The target is a 3-hydroxyisobutyrate dehydrogenase-like beta-hydroxyacid dehydrogenase from Actinomycetes.

Target sequence: MQVPPPLIATPGAATYYSGPAEAVEAHRAALEVLTEVDYLGADPGLAALYYQIGMDMFWTSMLSYLHAQAVARANGISAADFLPRARKTLDLGYFLDFYAPRIDAGDHAGDVDRLTMGAASMAHVVHTAADSGVDTGLPEAVLAAFRRGVEAGHGADSLTRLVEVLGPRE

Starting minibinder sequence: SDLSIYDPDNFDTFEEKAAAAYALVNFVMDDPRADDAEEALRLLRRLVEELEEEADDDTQLDAEDLGWGLFMAEMRYEHR

Modelled complex:
């Protein structure tokens, strides 16, 4: 297959390309240095990025479910019994719809949610896992992110502040 | 279901009110389309308000946790 023309770059975005495996390999090195973005849909570099951030969400969410199931099992709750609650808990599209426009607007008002609430919730999650004899690594990492935001003075801000707290690093 | 058992007026302690609030969060999250889900939310809002007013250094984490629980239950109900 012929390699299509390079996609047009815009400032602050990655340049995207598509084509055979050799062209994809060449673009791997460029992803490490690119500061420009260009185009929709056909660029293997952007496709690889979207795949990776999708897998970030998939694996982290799946491990969250498996961890919750491990705690449930330690407390006599089978996977079949937990499943209806697990499905409802992971049905989070309406939260994404709520937060995404606020993130884009830089709207971190803590009128309905605050980072201190997330820290309190995750502290209880860590305690429950520990009391059940289950590994606490994942909930501790989540708690640490909330605590970083609180320690930076953002405790009264909405969850949307965490996008800034998590990076990019200066 | 008989939600009057969760009425805040039935409880004397922070711990009793918190237990009732956790149960109401679970009720709404599990069945947001139940006929009495709106009443469950009304009781939950009252409990969380009282828990926030009564919290001290030892109970503040529970009050904050249930503040999130209320928001989560409200979102679940609103998008049922």

All structures here are computed, and every effect on binding is a prediction drawn from them rather than a measurement.

The first variant, Glu64Asp/His79Asp, alters the binder's third helix. Glu64 forms a salt bridge with the target's Arg114 and a hydrogen bond to its Thr116, while His79 rests against its Tyr94. Predicted binding is reduced, and the starting sequence remains the working design. No reliable pose emerges. The shorter Asp64 may fall short of its partners, or Asp79 may suit an aromatic neighbor poorly.

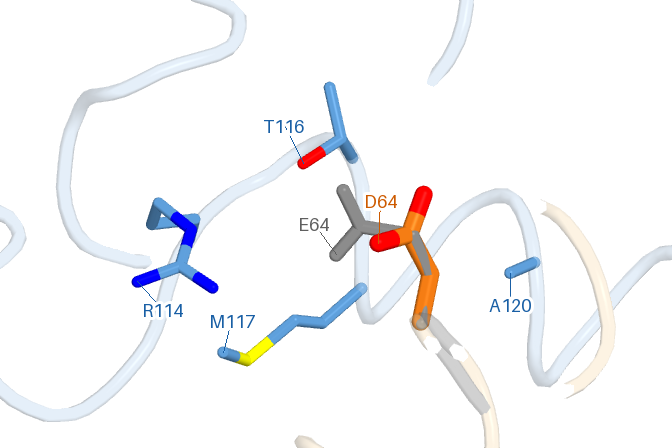
Glu64Asp near the target's Arg114 and Thr116, with the old side chain gray, the new one orange and target residues blue. In every panel, a dashed line is a polar contact in that particular model; the text goes by what most predictions agree on, which may be fewer bonds.

Asp62Ala/Glu64Lys/Phe71Leu/Met75Tyr changes the same helix. Asp62 hydrogen-bonds to the target's His124, and Glu64 pairs with its Arg114. Phe71 lies against the target's Phe95, Phe98, Val112 and Asp113, and Met75 against its Tyr94, Phe95 and Phe98. The combination is expected to hurt badly and is dropped. Its placement is uncertain, but a lysine facing arginine and a reshaped hydrophobic contact are both plausible liabilities.

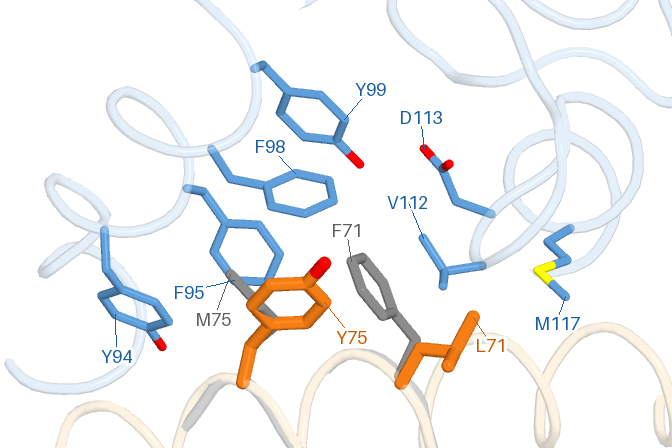
Met75Tyr and Phe71Leu, overlaid on the earlier pose beside the target's Tyr94, Phe95 and Phe98.

In Asn26Glu/Asp30Glu/Gly67Trp, two swaps fall on the first helix, where Asn26 hydrogen-bonds to the target's Arg85 and Asp30 holds its Lys88 by a salt bridge and a backbone hydrogen bond. Gly67, on the third helix, grazes the target's Met117. Predicted binding is essentially unchanged, and the swaps are not kept. Glu26 gains a salt bridge to Arg85 and Trp67 packs against Met117, but Glu30 loses its salt bridge, so gains and losses may cancel.

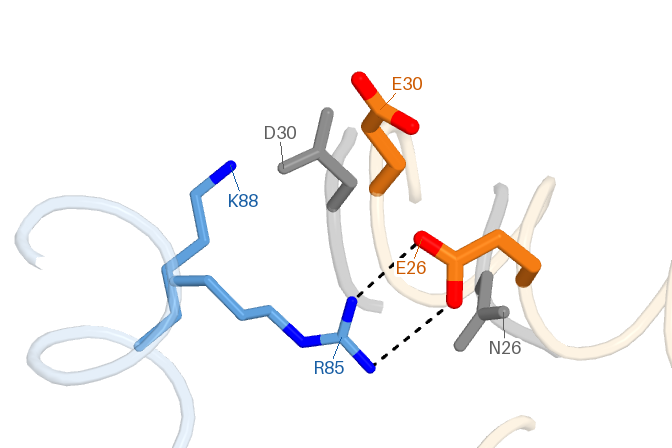
Asp30Glu and Asn26Glu beside the target's Arg85 and Lys88.

Phe71Lys replaces the ring that sits among the target's Phe95, Phe98, Val112 and Asp113. This single swap is predicted to impair binding severely and is discarded. The model cannot settle on a pose. Despite the nearby aspartate, the site is mostly nonpolar, and burying a charge there is probably costly.

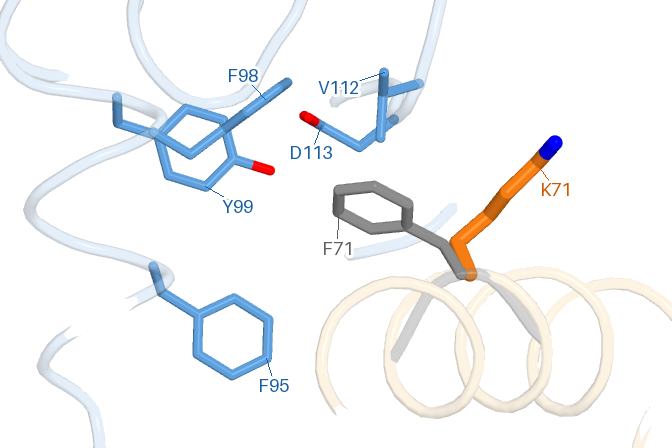
Phe71Lys with the target's Phe95, Phe98, Tyr99, Val112 and Asp113.

Phe71Gln puts a neutral amide against the same target residues. Predicted binding is much weaker, so Phe71 stays. Again the pose is unreliable. Since an uncharged replacement also fares poorly, the loss of the large hydrophobic ring is the likely common cause.

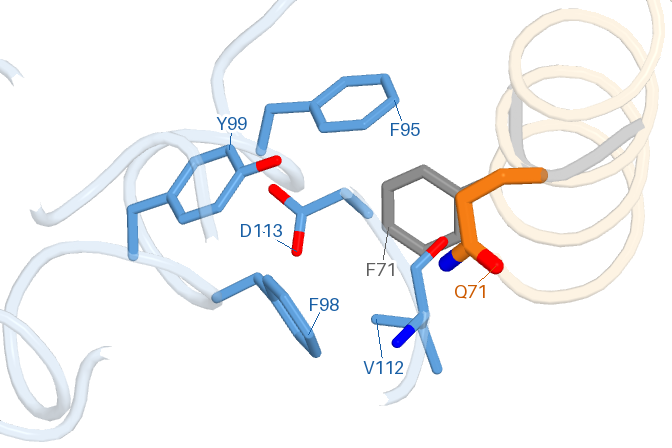
Phe71Gln, overlaid on the earlier pose near the target's Phe95, Phe98 and Val112.

Leu61Glu changes a third-helix residue that leans on the target's Ala120 and His124. The swap is expected to enhance affinity and enters the working design. Glu61 still packs against Ala120, with no new contact to explain the gain. A carboxylate may simply be better suited than leucine to a partly exposed spot near histidine.

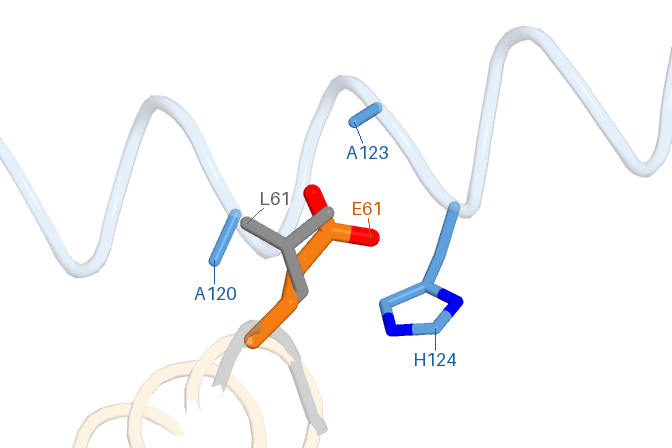
Leu61Glu beside the target's Ala120, Ala123 and His124.

Next comes Glu52Arg/Phe71Leu/Met75Tyr/His79Phe. Glu52, on the second helix, only brushes the target's Arg114, while the other three cover its aromatic patch around Tyr94, Phe95 and Phe98. Predicted binding is sharply reduced, and the variant is set aside without a trustworthy pose. Phe71Leu/Met75Tyr has now appeared in two large losses, which casts suspicion on the pair without singling out either swap.

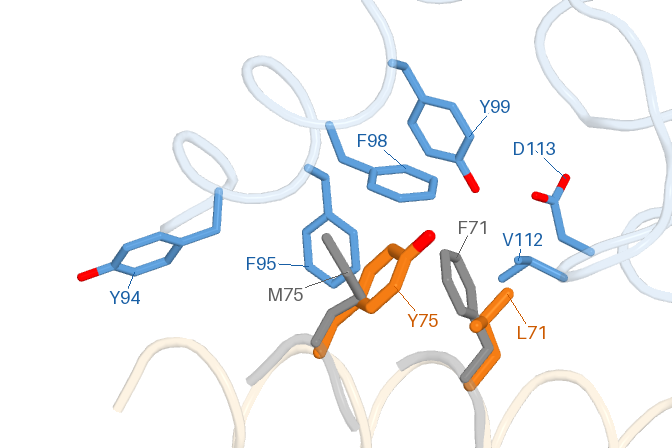
Phe71Leu and Met75Tyr among the target's Tyr94, Phe95, Phe98 and Tyr99.

Met29Phe/Glu53Ala/Phe71Trp/His79Asn spans all three helices. Met29 lightly touches the target's Lys88 and Tyr94, and Glu53 has no steady partner. Phe71 occupies the site by the target's Phe95 and Phe98, and His79 meets its Tyr94. Predicted binding is stronger, and all four swaps are carried forward.

Phe29 packs against the target's Arg85, Lys88 and Thr89. Trp71 keeps the contacts with Phe95, Phe98 and Val112 and adds a hydrogen bond to the target's Tyr99, while Asn79 stays on Tyr94. The larger aromatic surfaces may outweigh two apparent costs: the binder's Trp68 leaves the target's Leu159, and its Arg76 comes close to the like-charged Lys88. No single swap can be credited.

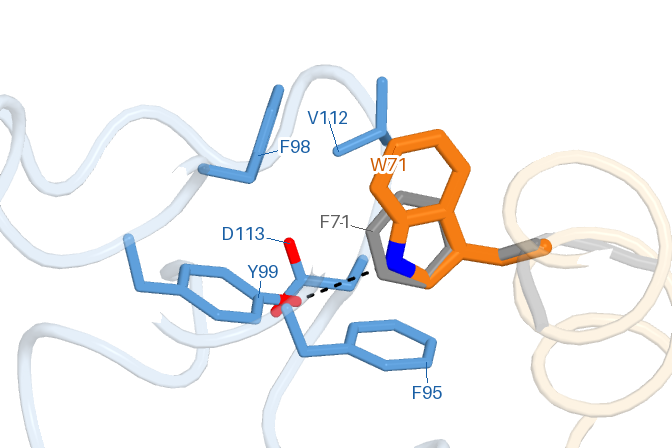
Phe71Trp with the target's Phe95, Phe98, Tyr99 and Val112.

Tyr22Glu/Asp62Tyr/Trp71Arg/Met72Arg alters two residues at the target's His124, which Tyr22 skims and Asp62 hydrogen-bonds. The other two are by its Phe95, with Trp71 well packed and Met72 barely in reach. The set is expected to reduce affinity greatly and is not adopted. No dependable pose results. Arginine at 71 would repeat the problem inferred for lysine, though the other swaps may contribute.

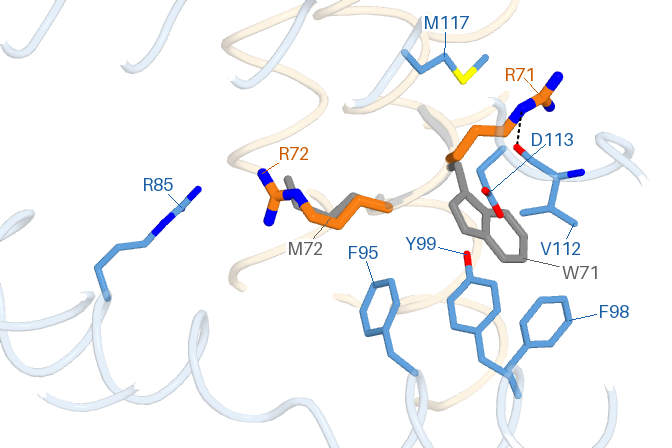
Trp71Arg and Met72Arg near the target's Phe95, Phe98 and Tyr99.

Phe29Asn removes the first-helix ring lying across the target's Arg85, Lys88 and Thr89. Predicted binding is far weaker, and Phe29 is retained. Asn29 hardly reaches Lys88, and the binder shifts, with Trp71 leaving the target's Phe95 and Arg76 leaving its Lys88. The ring probably steadies the whole pose by covering the nonpolar stems of arginine and lysine.

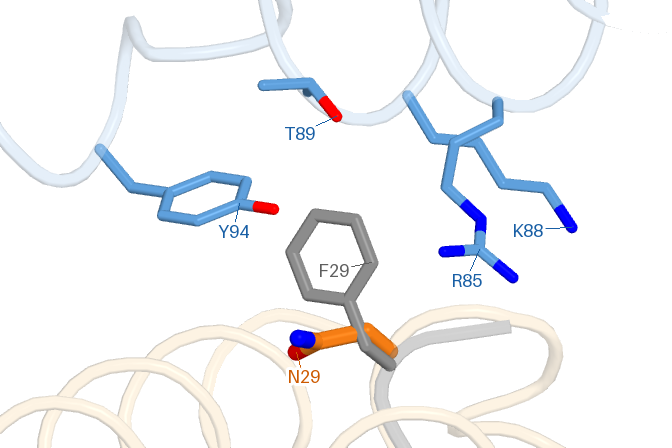
Phe29Asn beside the target's Arg85, Lys88 and Thr89.

In Asp35Pro/Glu49Ala/Met72Tyr, neither the loop residue Asp35 nor the second-helix Glu49 has a lasting target contact, and Met72 just reaches the target's Phe95. Predicted binding is about the same, so the working design stands. Tyr72 packs against Phe95 while Trp71 loses that contact, suggesting that one ring merely substitutes for the other.

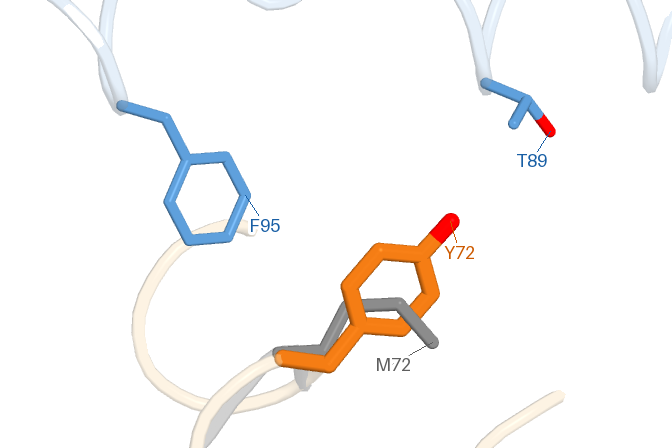
Met72Tyr near the target's Thr89 and Phe95.

Tyr22Ser/Glu49Ala pairs the same Glu49 swap with a smaller residue on the first helix, where Tyr22 grazes the target's His124. This variant is expected to help and becomes the working design. Neither new residue contacts the target steadily, so the contacts offer no explanation. Glu49Ala brought no evident gain in the previous combination, which points tentatively to Tyr22Ser.

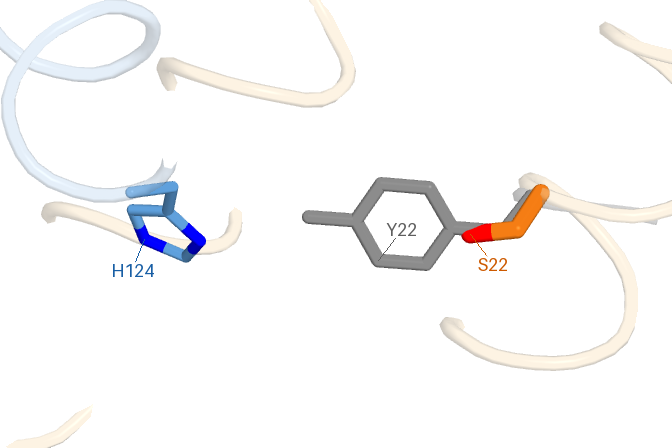
Tyr22Ser beside the target's His124.

Gly67Gln/Met72Tyr enlarges two third-helix residues that make only glancing contact with the target's Met117 and Phe95, respectively. Predicted binding is effectively unchanged, and the pair is left out. Gln67 hydrogen-bonds to the target's Arg114 and packs against Met117, and Tyr72 settles on Phe95. Lost hydrogen bonds may offset this: one that the binder's Glu61 makes to His124 in the working design, and that of its Trp71 to Tyr99.

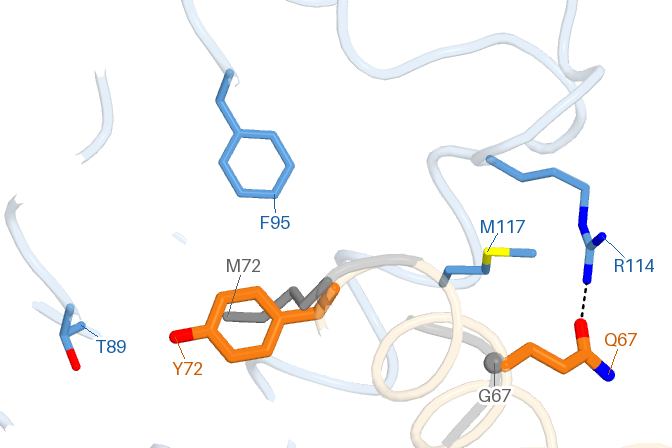
Gly67Gln and Met72Tyr with the target's Phe95, Arg114 and Met117.

Phe29Trp/Arg76Glu alters both Phe29, on the target's Arg85, Lys88 and Thr89, and Arg76, which presses against that same lysine. The pair is expected neither to help nor to hurt and is not kept. Glu76 forms a salt bridge with Lys88 and a hydrogen bond to the target's Tyr94, and the binder's Glu52 pairs with Arg114. However, Trp29 packs only against Lys88, taking over a backbone hydrogen bond from Asp30, and Trp71 leaves Phe95. Better charge pairing may be paid for with poorer packing.

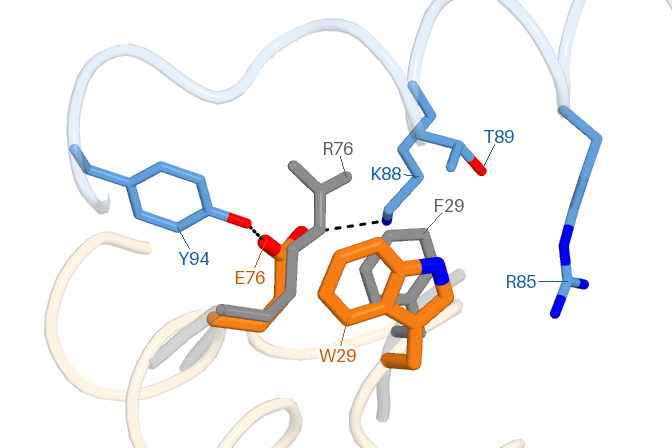
Phe29Trp and Arg76Glu around the target's Lys88 and Tyr94.

Val28Ile/Gly67Gln/Met72Tyr combines the swaps near the target's Met117 and Phe95 with one at Val28, a first-helix residue without a steady target partner. Predicted binding stays about level, and the working design is kept. Gln67 and Tyr72 make the same contacts as before, and Ile28 makes no lasting ones. The binder's Asp30 gains a salt bridge to Lys88 while its Glu61 loses the bond to His124, apparently another even trade.

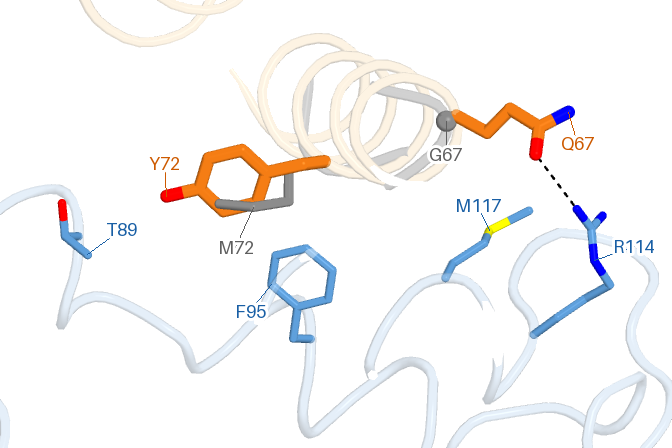
Gly67Gln and Met72Tyr near the target's Thr89, Phe95, Arg114 and Met117.

Phe29Trp/Gly67Lys/Arg76Gln changes the two residues packed against the target's Lys88, along with the glycine by its Met117. The variant is predicted to impair binding greatly and is discarded. Lys67 packs against Met117 but brings a positive charge close to the target's Arg114. Trp29 moves onto Arg85, Thr89 and Phe95, and Gln76 scarcely touches Lys88. Tryptophan and glutamine at 67 were both tolerated in other combinations, so repulsion is a plausible cause, though the loosened hold on Lys88 could also matter.

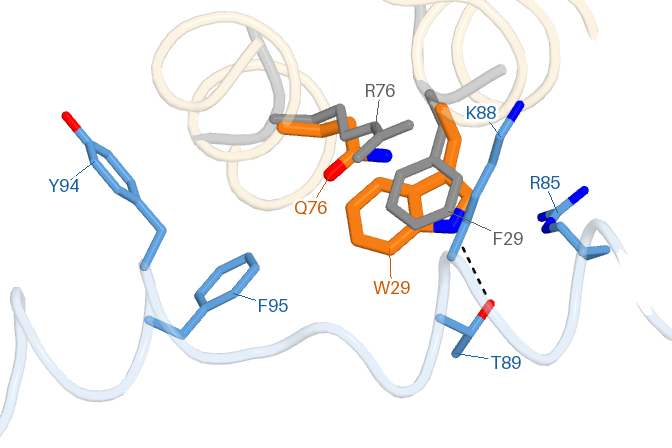
Phe29Trp and Arg76Gln with the target's Arg85, Lys88, Thr89 and Phe95.

Leu3Val/Ser4Ala/Met72Tyr changes two N-terminal loop residues that lack steady target contacts, plus the methionine at the edge of the target's Phe95. No real change in affinity is expected, and none of the swaps is retained. Tyr72 again gains Phe95 as Trp71 loses it, and the loop remains uninvolved.

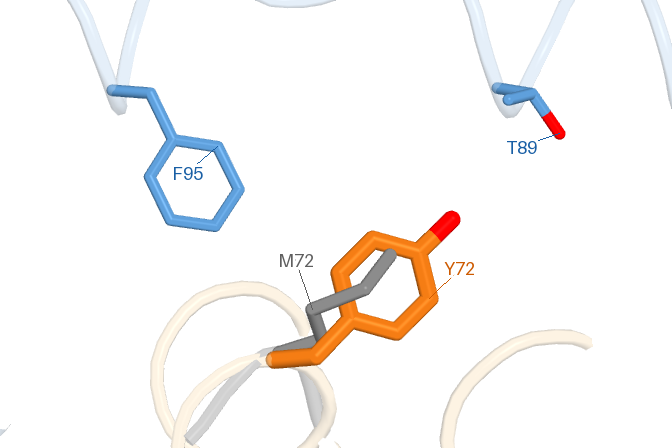
Met72Tyr beside the target's Thr89 and Phe95.

Leu66Ala/Gly67Gln/Met72Tyr trims Leu66, a third-helix residue with no steady target contact, alongside the swaps by the target's Met117 and Phe95. Predicted binding is improved, and all three swaps join the working design.

Gln67 again meets Arg114 and Met117, and Tyr72 meets Phe95. The binder's Trp68 gains the target's Ser121, and its Asp30 trades a salt bridge with Arg85 for one with Lys88. The hydrogen bonds from Glu61 and Trp71 are lost as before. Gly67Gln/Met72Tyr alone was neutral, so Leu66Ala makes the difference in this setting. Since Ala66 has no steady target contact, the effect is probably indirect, perhaps through how the helix sits.

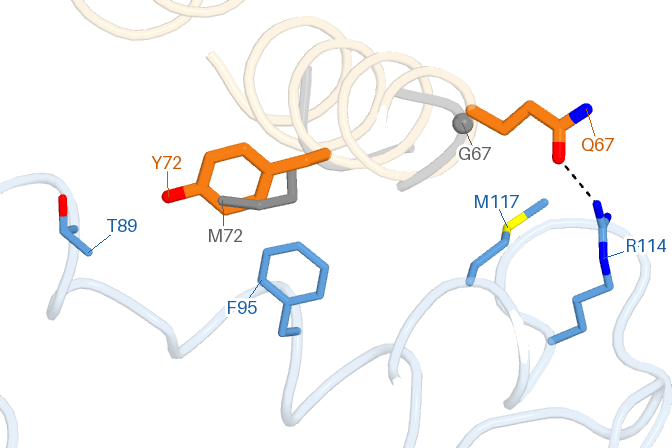
Gly67Gln and Met72Tyr facing the target's Phe95, Arg114 and Met117.

This variant is the best overall, with a confidently modeled interface and much stronger predicted binding than the start. It carries Tyr22Ser/Met29Phe/Glu49Ala/Glu53Ala/Leu61Glu/Leu66Ala/Gly67Gln/Phe71Trp/Met72Tyr/His79Asn.

Final sequence: SDLSIYDPDNFDTFEEKAAAASALVNFVFDDPRADDAEEALRLLRRLVAELEAEADDDTQEDAEDAQWGLWYAEMRYENR

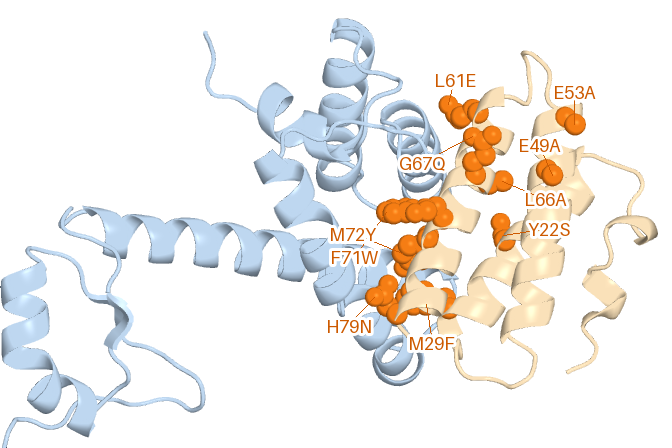
The final complex, with the target pale blue, the binder pale orange and side chains that differ from the start as orange spheres.

The predictions favor a binder with two aromatic anchors. Position 71 needs a large ring, phenylalanine or tryptophan, against the target's Phe95, Phe98 and Val112. Position 29 favors phenylalanine across the target's Arg85, Lys88 and Thr89. The binder's Met75 and Tyr72 extend the cover of the aromatic patch, and its Trp68, never varied, packs against the target's Met117 and Leu159.

Around these anchors, the models favor acidic or neutral polar side chains: the binder's Glu61, Asp62 and Asp65 by the target's His124, Glu64 and Gln67 by its Arg114, and Asn26 and Asp30 by its Arg85 and Lys88. Small residues at 22 and 66 accompany predicted gains without steady target contacts, whereas added contacts often just replace others. The predictions argue against lysine, glutamine or arginine at 71 and a small polar residue at 29. Less firmly, since they were tried only in combinations, they also disfavor Phe71Leu/Met75Tyr and positive charges facing the target's Arg114.